# Side-chain recognition in a minibinder for a Rubritalea gamma-glutamylcyclotransferase family protein

The target is a gamma-glutamylcyclotransferase family protein from Rubritalea, possibly a single domain of it.

Target sequence: MFEVFVYGSLRQGASNSFRMAGAELLGPGVVSGRLYRVDWYPGIKLSNDRDDASEVIGEVYRIGDSMMAALDEYEGGEYQKKSVQVRKCENCDQAIVWEYLPATEELELIESGDWMDAESP

Starting binder: QGNFVFPVDMTEADLPRAYEEMLAALGPGASEEEKQAVLLDYLAGVGKVKDARFARRQAERAQRQQ

Predicted complex (target, then binder):
Amino acid sequence: MFEVFVYGSLRQGASNSFRMAGAELLGPGVVSGRLYRVDWYPGIKLSNDRDDASEVIGEVYRIGDSMMAALDEYEGGEYQKKSVQVRKCENCDQAIVWEYLPATEELELIESGDWMDAESP
Amino acid sequence: QGNFVFPVDMTEADLPRAYEEMLAALGPGASEEEKQAVLLDYLAGVGKVKDARFARRQAERAQRQQ
């Protein structure tokens, strides 16, 4: 079993996809980083900079091996799994997140860190 | 239905309909295992669309620089 932090399209319409696969929702949480609009889906850049207080809002789920492999395919080649500290989640303090690898200088920053505040294009 | 092929121009608004169509193709009485397989196929299909859209953006960027 794996704990995964989801912060984008799996959150927003994903309750049907995620919950129908039997994934256990552990609760809401935040991760240190900045959130960008990549396309109709977002990407996080993780931050360990003490001068950067930016947070990304998301949810932590517990999943099995087949769903982990499927989410790797779902995220695609733009993303890479990283282990991160999760804050403000009662049932989990560490999870796997898919970090966006390409450059973000030309992408729209989502200031709130919450994809649910960003409307689909 | 075998593998649903997602068009590259598919948007997030199209995703719930695509998933419902894939489920409906199983018909009434589909097992939980069959529904799970559809979910996995759906997730993989979306990933392919995202990769194709990324390649398109990179090609467009390269064209602007030339």
């Amino acid at each position: 079993m794996f704990e995964v932090f989801v912060y984008g399209s799996l959150r927003q319409g994903a309750s049907n996809s995620f919950r129908m696969a039997g994934a256990e929702l552990l609760g809401p949480g935040v991760v240190s980083g900045r959130l960008y609009r990549v396309d109709w889906y977002p990407g996080i850049k993780l931050s360990n900079d003490r001068d950067d207080a930016s947070e990304v809002i998301g949810e932590v789920y517990r999943i099995g091996d087949s769903m982990m492999a499927a989410l790797d395919e779902y995220e695609g080649g733009e993303y890479q799994k990283k282990s991160v500290q999760v804050r403000k989640c009662e049932n989990c303090d560490q999870a796997i997140v898919w970090e966006y690898l390409p450059a973000t200088e030309e992408l729209e920053l989502i200031e709130s860190g919450d994809w649910m505040d960003a409307e689909s294009p | 239905q075998g593998n649903f092929v997602f068009p590259v121009d598919m948007t997030e608004a199209d995703l719930p309909r695509a998933y419902e169509e894939m489920l409906a193709a199983l018909g009434p009485g589909a097992s939980e295992e069959e529904k799970q397989a559809v979910l996995l196929d759906y997730l993989a299909g979306v990933g392919k669309v995202k990769d194709a859209r990324f390649a398109r953006r990179q090609a467009e960027r390269a064209q602007r620089q030339q």

All structures here are computed rather than measured, so every effect on binding is a prediction.

(1) The first candidate carries Lys50Val, in the binder's second helix. The lysine lies against the target's Trp40, Tyr41 and Glu75, hydrogen-bonds to the backbone of Tyr74 and Glu75, and forms a salt bridge with Glu75. The edit is predicted to destabilize the complex severely and is dropped. No reliable binding arrangement emerges. Lysine probably does two jobs here, offering a hydrocarbon stem to the aromatic rings and a charged tip to the oxygens beyond, and valine has neither the reach nor the charge.

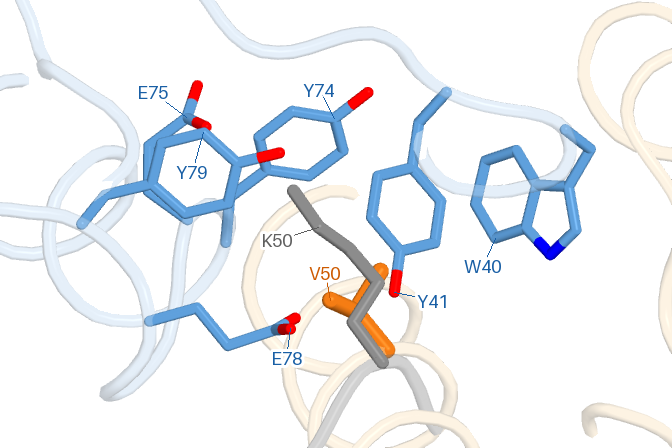
Lys50Val beside the target's Trp40, Tyr41, Tyr74 and Glu75, with the old side chain gray, the new one orange and target residues blue. In every panel, a dashed line is a polar contact in that particular model; a bond that most other predictions lack is treated as absent in the text.

(2) Leu15Phe changes a first-helix residue that rests against the target's Trp40. This edit is expected to enhance affinity, and the candidate becomes the best design so far. Phe15 keeps the same partner, while the binder's Tyr42 gains contact with the target's Phe18. A flat aromatic ring may cover the tryptophan more fully than a branched leucine does.

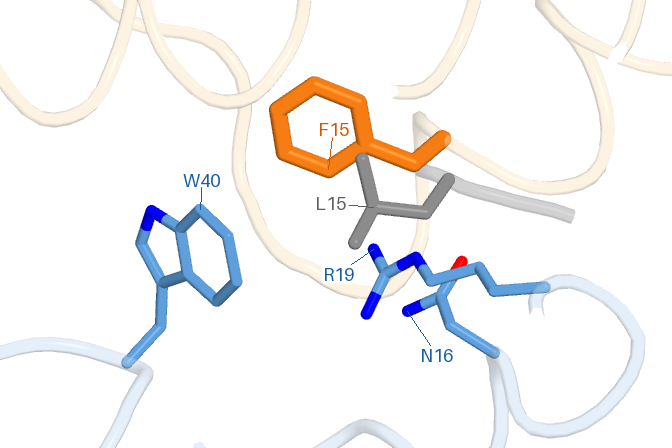
Leu15Phe with the target's Asn16, Arg19 and Trp40.

(3) Glu12Asp and Tyr19Phe in the first helix accompany Leu39Val and Tyr42Trp in the second. Glu12 touches the target's Trp40 and hydrogen-bonds to Ser15. Tyr19 and Tyr42 both meet the target's Phe18, Tyr42 also hydrogen-bonds to Arg19, and Leu39 only grazes the surface around Ala21. Predicted affinity is essentially unchanged, and the edits are not kept. Asp12 retains Trp40 but loses the hydrogen bond, and the other three new residues settle around the target's Ser17. The binder's Phe15 gains partners as its Lys50 loses some contact with Glu75, so gains and losses may cancel.

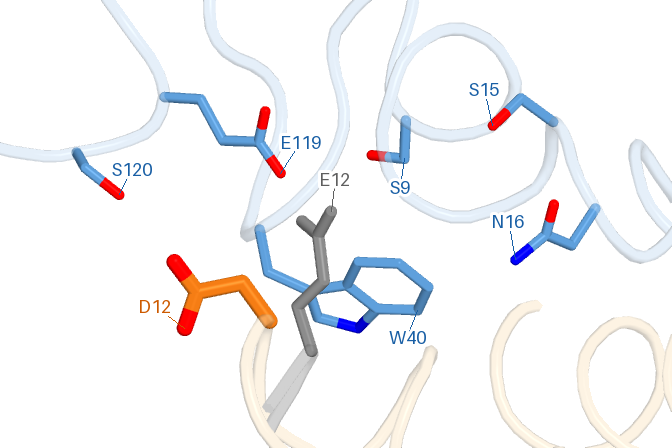
Glu12Asp near the target's Ser9, Ser15, Asn16 and Trp40.

(4) Leu40Phe and Tyr42Met both lie in the second helix. Leu40 just brushes the target's helical Ser66, Met67 and Ala70, while Tyr42 contacts Phe18 and Arg19. Together the edits are predicted to stabilize the complex, and both are carried forward. Phe40 now sits firmly against the residues that leucine only skimmed. Met42 has no persistent partner, and the binder's Pro16 and Tyr19 also leave the target's Phe18. Better filling by the larger ring is a plausible reason, although the pair is not separated.

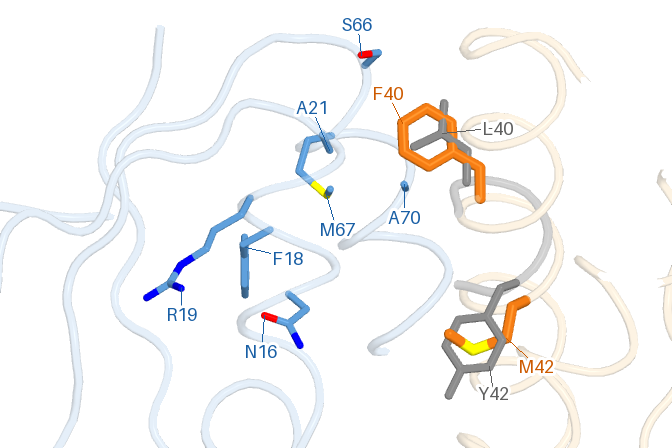
Leu40Phe and Tyr42Met with the target's Phe18, Arg19, Ser66, Met67 and Ala70.

(5) Phe40Thr replaces the ring lying on the target's Ser66, Met67 and Ala70, and Ala44Leu enlarges a residue one turn along, next to the target's Glu73. A large reduction in affinity is expected, so neither edit stays. The model finds no dependable placement for the binder. Threonine may leave the patch uncovered, or leucine may crowd a spot sized for a methyl group.

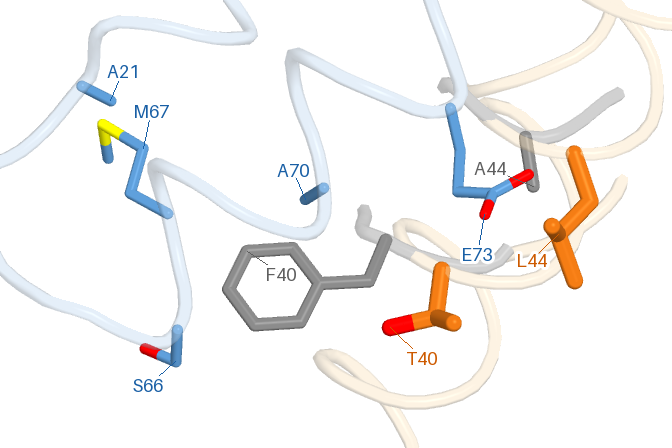
Phe40Thr and Ala44Leu facing the target's Ser66, Met67, Ala70 and Glu73.

(6) This candidate combines Ala18Lys and Tyr19Phe in the first helix with Met42Trp and Leu43Met in the second. Of the old residues, only Leu43 has a lasting partner, the target's Tyr74. The set is expected to enhance affinity, and all four edits pass into the best design so far. Met43 reaches the target's Met67, Ala70, Leu71 and Tyr74, and Trp42 also meets Tyr74. Lys18 and Phe19 stay clear of the target, and the binder's Lys50 keeps its salt bridge while losing its other contacts with Glu75. Wider burial of the nonpolar helix face probably helps, but no single edit can claim the gain.

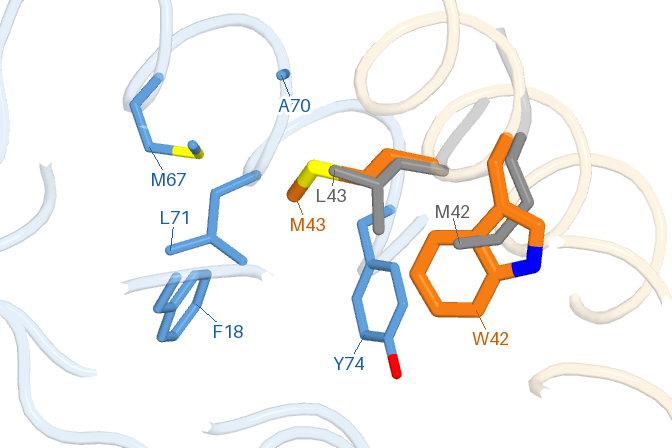
Leu43Met and Met42Trp near the target's Met67, Ala70, Leu71 and Tyr74.

(7) Gln36Leu alters a second-helix residue with no regular partner, and Met43Trp replaces the methionine on the target's Met67, Ala70, Leu71 and Tyr74. The pair is predicted to destabilize the complex and is set aside. Leu36 reaches the target's Ala21, and Trp43 adds Leu10 and Phe18 to the methionine's partners, but the binder's Trp42 loses Tyr74. The rigid indole may displace its neighbor, though the loss of the glutamine could also matter. A longer list of contacts need not mean a better fit.

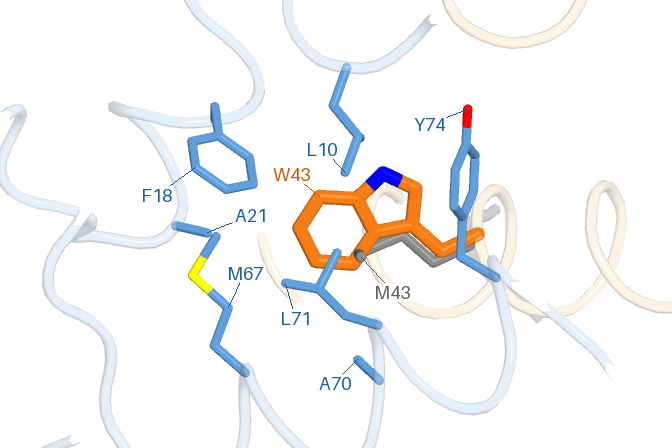
Met43Trp among the target's Leu10, Phe18, Met67, Ala70, Leu71 and Tyr74.

(8) Pro16Asp changes a first-helix residue that now has no sustained contact with the target. The predicted stability of the complex hardly moves, and proline is retained. Asp16 finds no partner either, although the binder's Leu39 picks up the target's Ser17. The position appears to contribute little to recognition.

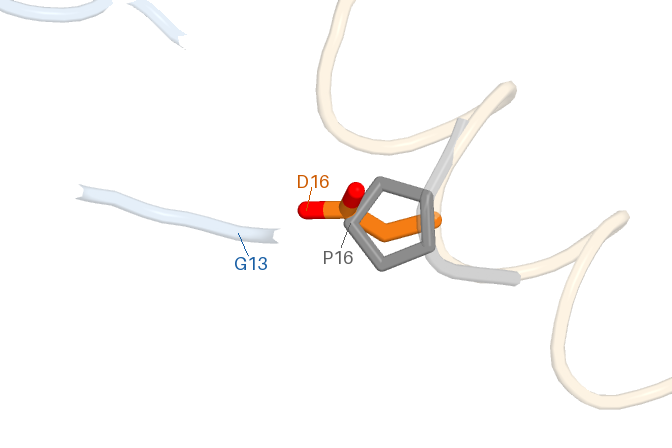
Pro16Asp near the target's Gly13.

(9) Glu12Asp returns, joined by Glu32Asp, Leu39Lys and Arg57Lys in the second helix. Glu12 touches the target's Trp40, Glu32 has no partner, and Leu39 rests on Ala21. Arg57 forms salt bridges with the target's Asp39 and Glu78 and a hydrogen bond to Tyr41. These edits are expected to reduce affinity sharply, and none is kept. Asp12 still meets Trp40, Asp32 remains free and Lys39 moves to Phe18, but Lys57 merely grazes Val38. The lost polar network is the likeliest cause, though it is not isolated. Arginine's broad guanidinium group can engage several acceptors at once, which lysine does less readily despite its equal charge.

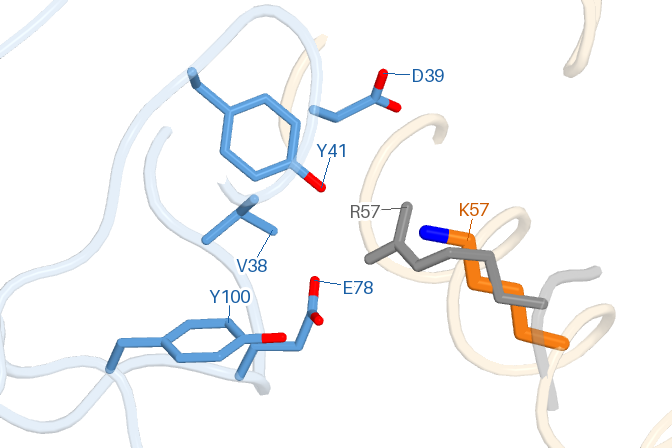
Arg57Lys with the target's Val38, Asp39, Tyr41 and Glu78.

(10) Phe40Met, Gly47Lys, Lys50Tyr and Arg57Ile run along the second helix. Phe40 covers the patch around the target's Met67, Gly47 lightly touches Glu73 and Tyr74, Lys50 pairs with Glu75, and Arg57 pairs with Asp39 and Glu78. The combination is predicted to destabilize the complex greatly and is discarded. No trustworthy bound structure results. Removing both positive anchors from an acidic surface could be enough, but the other edits may share the blame.

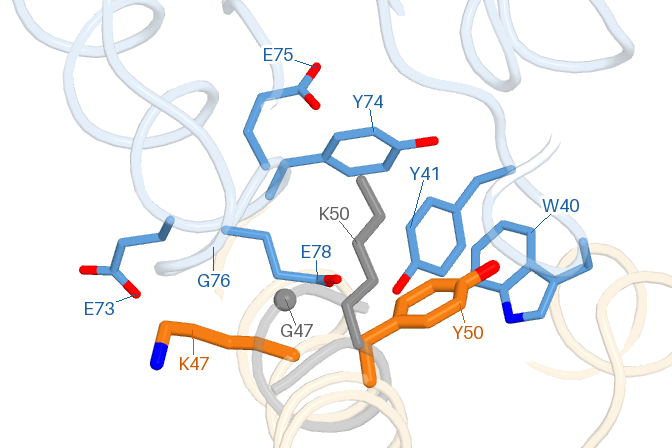
Lys50Tyr and Gly47Lys, laid onto the earlier design's pose, with the target's Trp40, Tyr41, Glu73, Tyr74 and Glu75.

(11) Ala44Ser and Arg53Lys are conservative second-helix edits. Ala44 contacts the target's Glu73, and Arg53 forms a salt bridge with its Asp39. The candidate is expected to reduce affinity, leaving the best design so far in place. Ser44 adds a hydrogen bond to Glu73 and Lys53 preserves the salt bridge, but the binder's Arg57 loses its hydrogen bond to Tyr41. The new bond may not repay the cost of stripping water from serine, or lysine may support the surrounding network less well.

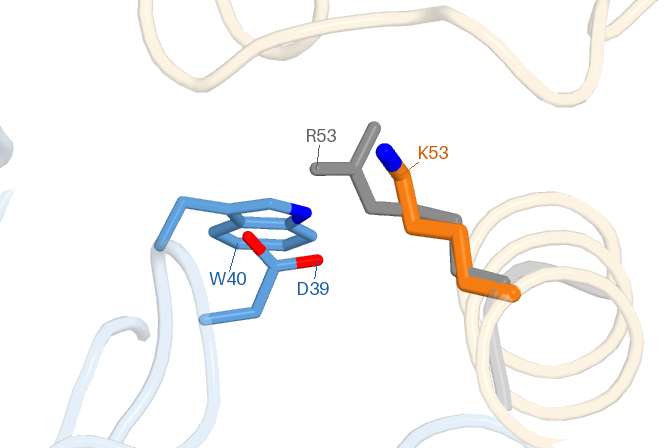
Arg53Lys beside the target's Asp39 and Trp40.

(12) Phe40Ile, Val46Tyr, Gly47Phe and Asp51Gln all fall in the second helix. Besides Phe40 on its helical patch and Gly47 close to the target's Glu73 and Tyr74, they affect Val46, which touches Trp40 and Tyr74, and Asp51, which hydrogen-bonds to the backbone of Gly77. Marked destabilization of the complex is predicted, and the edits are abandoned. The binder cannot be positioned with confidence. Two new rings where the helix approaches the target closely may simply not fit, although the other changes cannot be cleared.

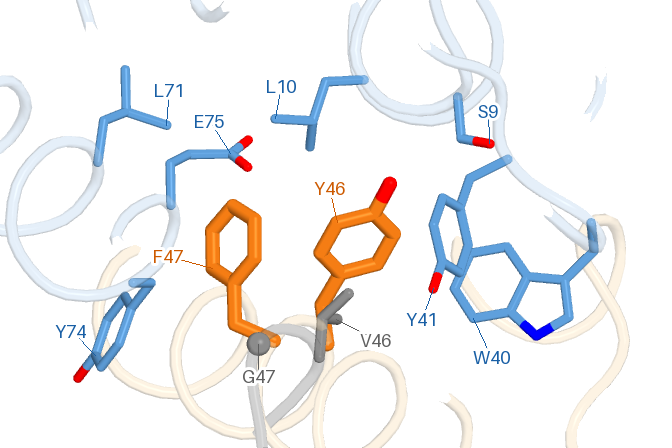
Val46Tyr and Gly47Phe near the target's Trp40, Tyr41, Tyr74 and Glu75.

(13) Gly47Glu alone adds a side chain where the second helix skims the target's Glu73 and Tyr74. It is expected to reduce affinity drastically, and glycine stays. Again the model yields no credible complex. Lysine and phenylalanine here also belong to candidates with large predicted losses, so lack of room is the simplest common explanation. Repulsion from the target's Glu73 and Glu75 may add to the penalty for glutamate.

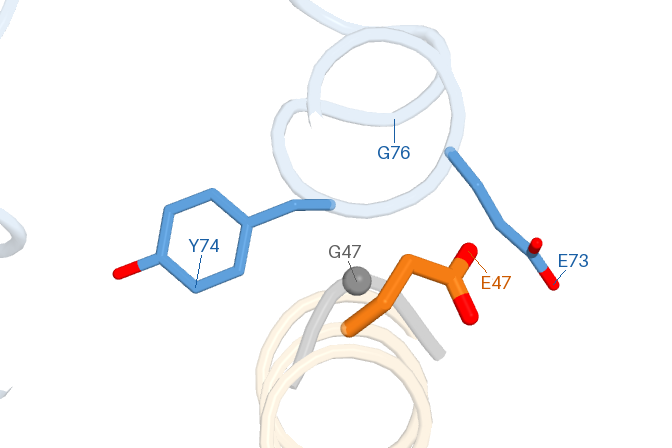
Gly47Glu beside the target's Glu73, Tyr74 and Gly76.

(14) Arg53Trp replaces the second-helix arginine paired with the target's Asp39. The complex is predicted to be strongly destabilized, and the edit is rejected. Trp53 lies against the target's Asp39, Trp40 and Tyr41, and the binder gains contacts with Ser17, Met20 and Ala21, but the salt bridge is gone. Covering a carboxylate without supplying a countercharge probably costs more than the added packing returns.

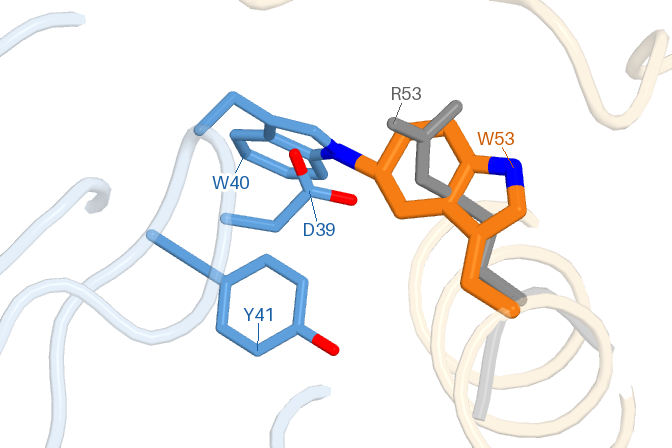
Arg53Trp with the target's Asp39, Trp40 and Tyr41.

(15) Val8Ile lies in a binder loop and Gly45Arg in the second helix, and neither old residue has a consistent target partner. The pair is expected to leave affinity much as it is and is not adopted. Both new side chains remain outside the interface, and added contacts elsewhere with the target's Ser17, Met20 and Ala21 bring no evident benefit. Unlike Gly47, this glycine seems to have room for a long replacement.

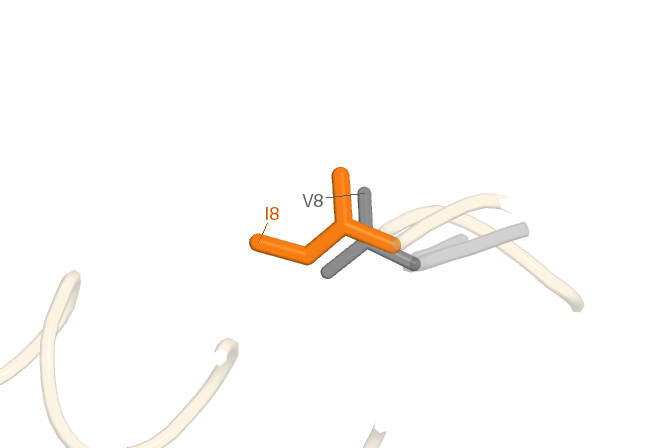
Val8Ile, with no target residue close enough to be drawn.

(16) Gln36Ala is paired with Met43Leu in the second helix. Gln36 has no lasting partner, while Met43 contacts the target's Met67, Ala70, Leu71 and Tyr74. The edits are expected to reduce affinity substantially, and both are dropped. Ala36 touches nothing persistently, and Leu43 loses Met67 but keeps the rest. So small a change in contacts does not explain so large an effect.

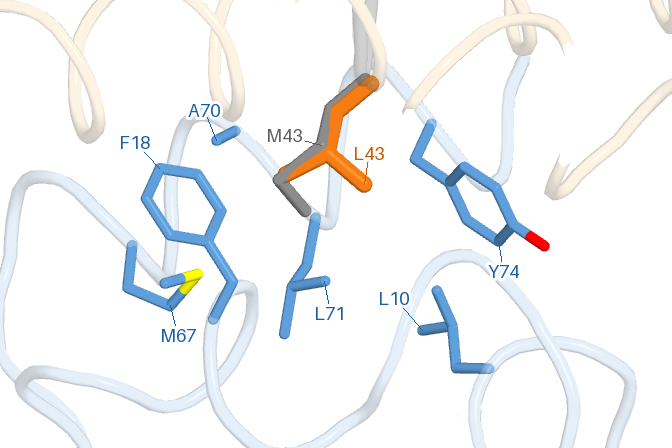
Met43Leu among the target's Met67, Ala70, Leu71 and Tyr74.

(17) Phe15Leu and Met43Leu restore two starting residues, replacing the ring on the target's Trp40 and the methionine on its nonpolar helix face. Little change in the stability of the complex is predicted, and the best design so far stands. Leu15 keeps Trp40, and Leu43 this time keeps Met67 but loses Leu71. The binder's Trp42 leaves Tyr74 and its Val46 leaves Trp40, perhaps offset by new hydrogen bonds from the backbone of Met10 to the target's Trp40 and from Glu12 to its Ser9. Leucine at 43 can thus be tolerated, which suggests that the loss in candidate 16 involves Gln36Ala or its combination with Met43Leu.

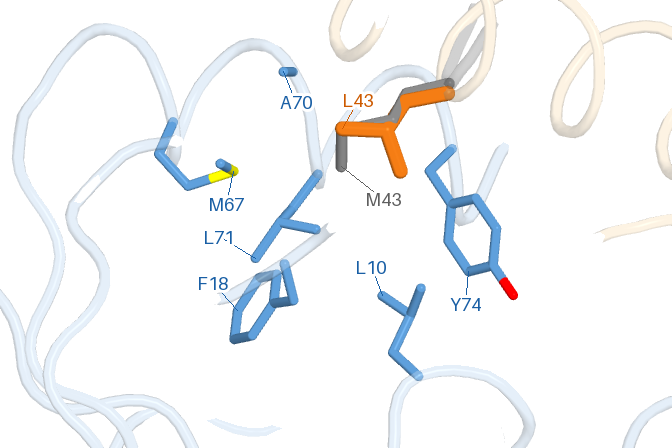
Met43Leu with the target's Leu10, Phe18, Met67, Leu71 and Tyr74.

The best design overall is candidate 6, which carries Leu15Phe, Ala18Lys, Tyr19Phe, Leu40Phe, Tyr42Trp and Leu43Met. Its interface is modeled with confidence, and its predicted affinity is far greater than that of the starting binder.

Final binder: QGNFVFPVDMTEADFPRKFEEMLAALGPGASEEEKQAVLFDWMAGVGKVKDARFARRQAERAQRQQ

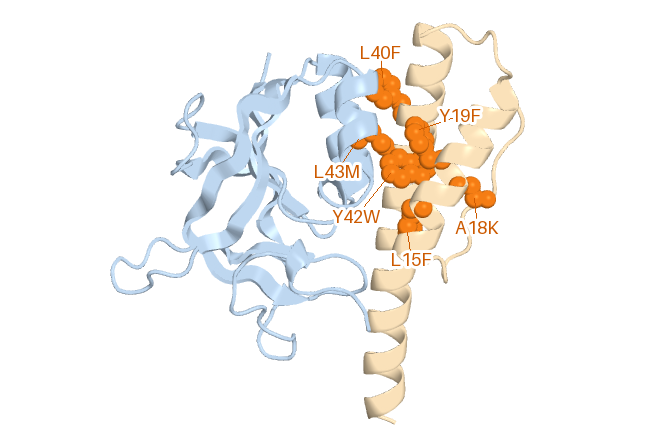
The whole final complex, with the target pale blue, the binder pale orange and the side chains that differ from the start as orange spheres.

For this target, the predictions favor a binder helix that is nonpolar along one stretch and positively charged along the next. In the nonpolar stretch, Phe40, Trp42 and Met43 cover the target's helix from Ser66 to Tyr74, although their individual shares are unresolved. Val46 spans the target's Tyr74 and Trp40, and Phe15 from the first helix meets that same tryptophan, where leucine can also serve in some settings. Between the stretches, the predictions favor glycine at binder position 47 and, less certainly, alanine at 44.

In the charged stretch, they favor Lys50 against the target's Glu75, Arg53 against Asp39, and Arg57 between Asp39 and Glu78. The binder's Asp51 and Phe54 add contacts with the target's Gly77, Glu78 and Pro102. Binder positions 8, 16 and 45 appear tolerant, whereas Gln36 deserves caution because both candidates that replace it lose predicted affinity. The changes to avoid are adding bulk at 47, trading the positive anchors for uncharged side chains, and assuming that lysine can stand in for arginine.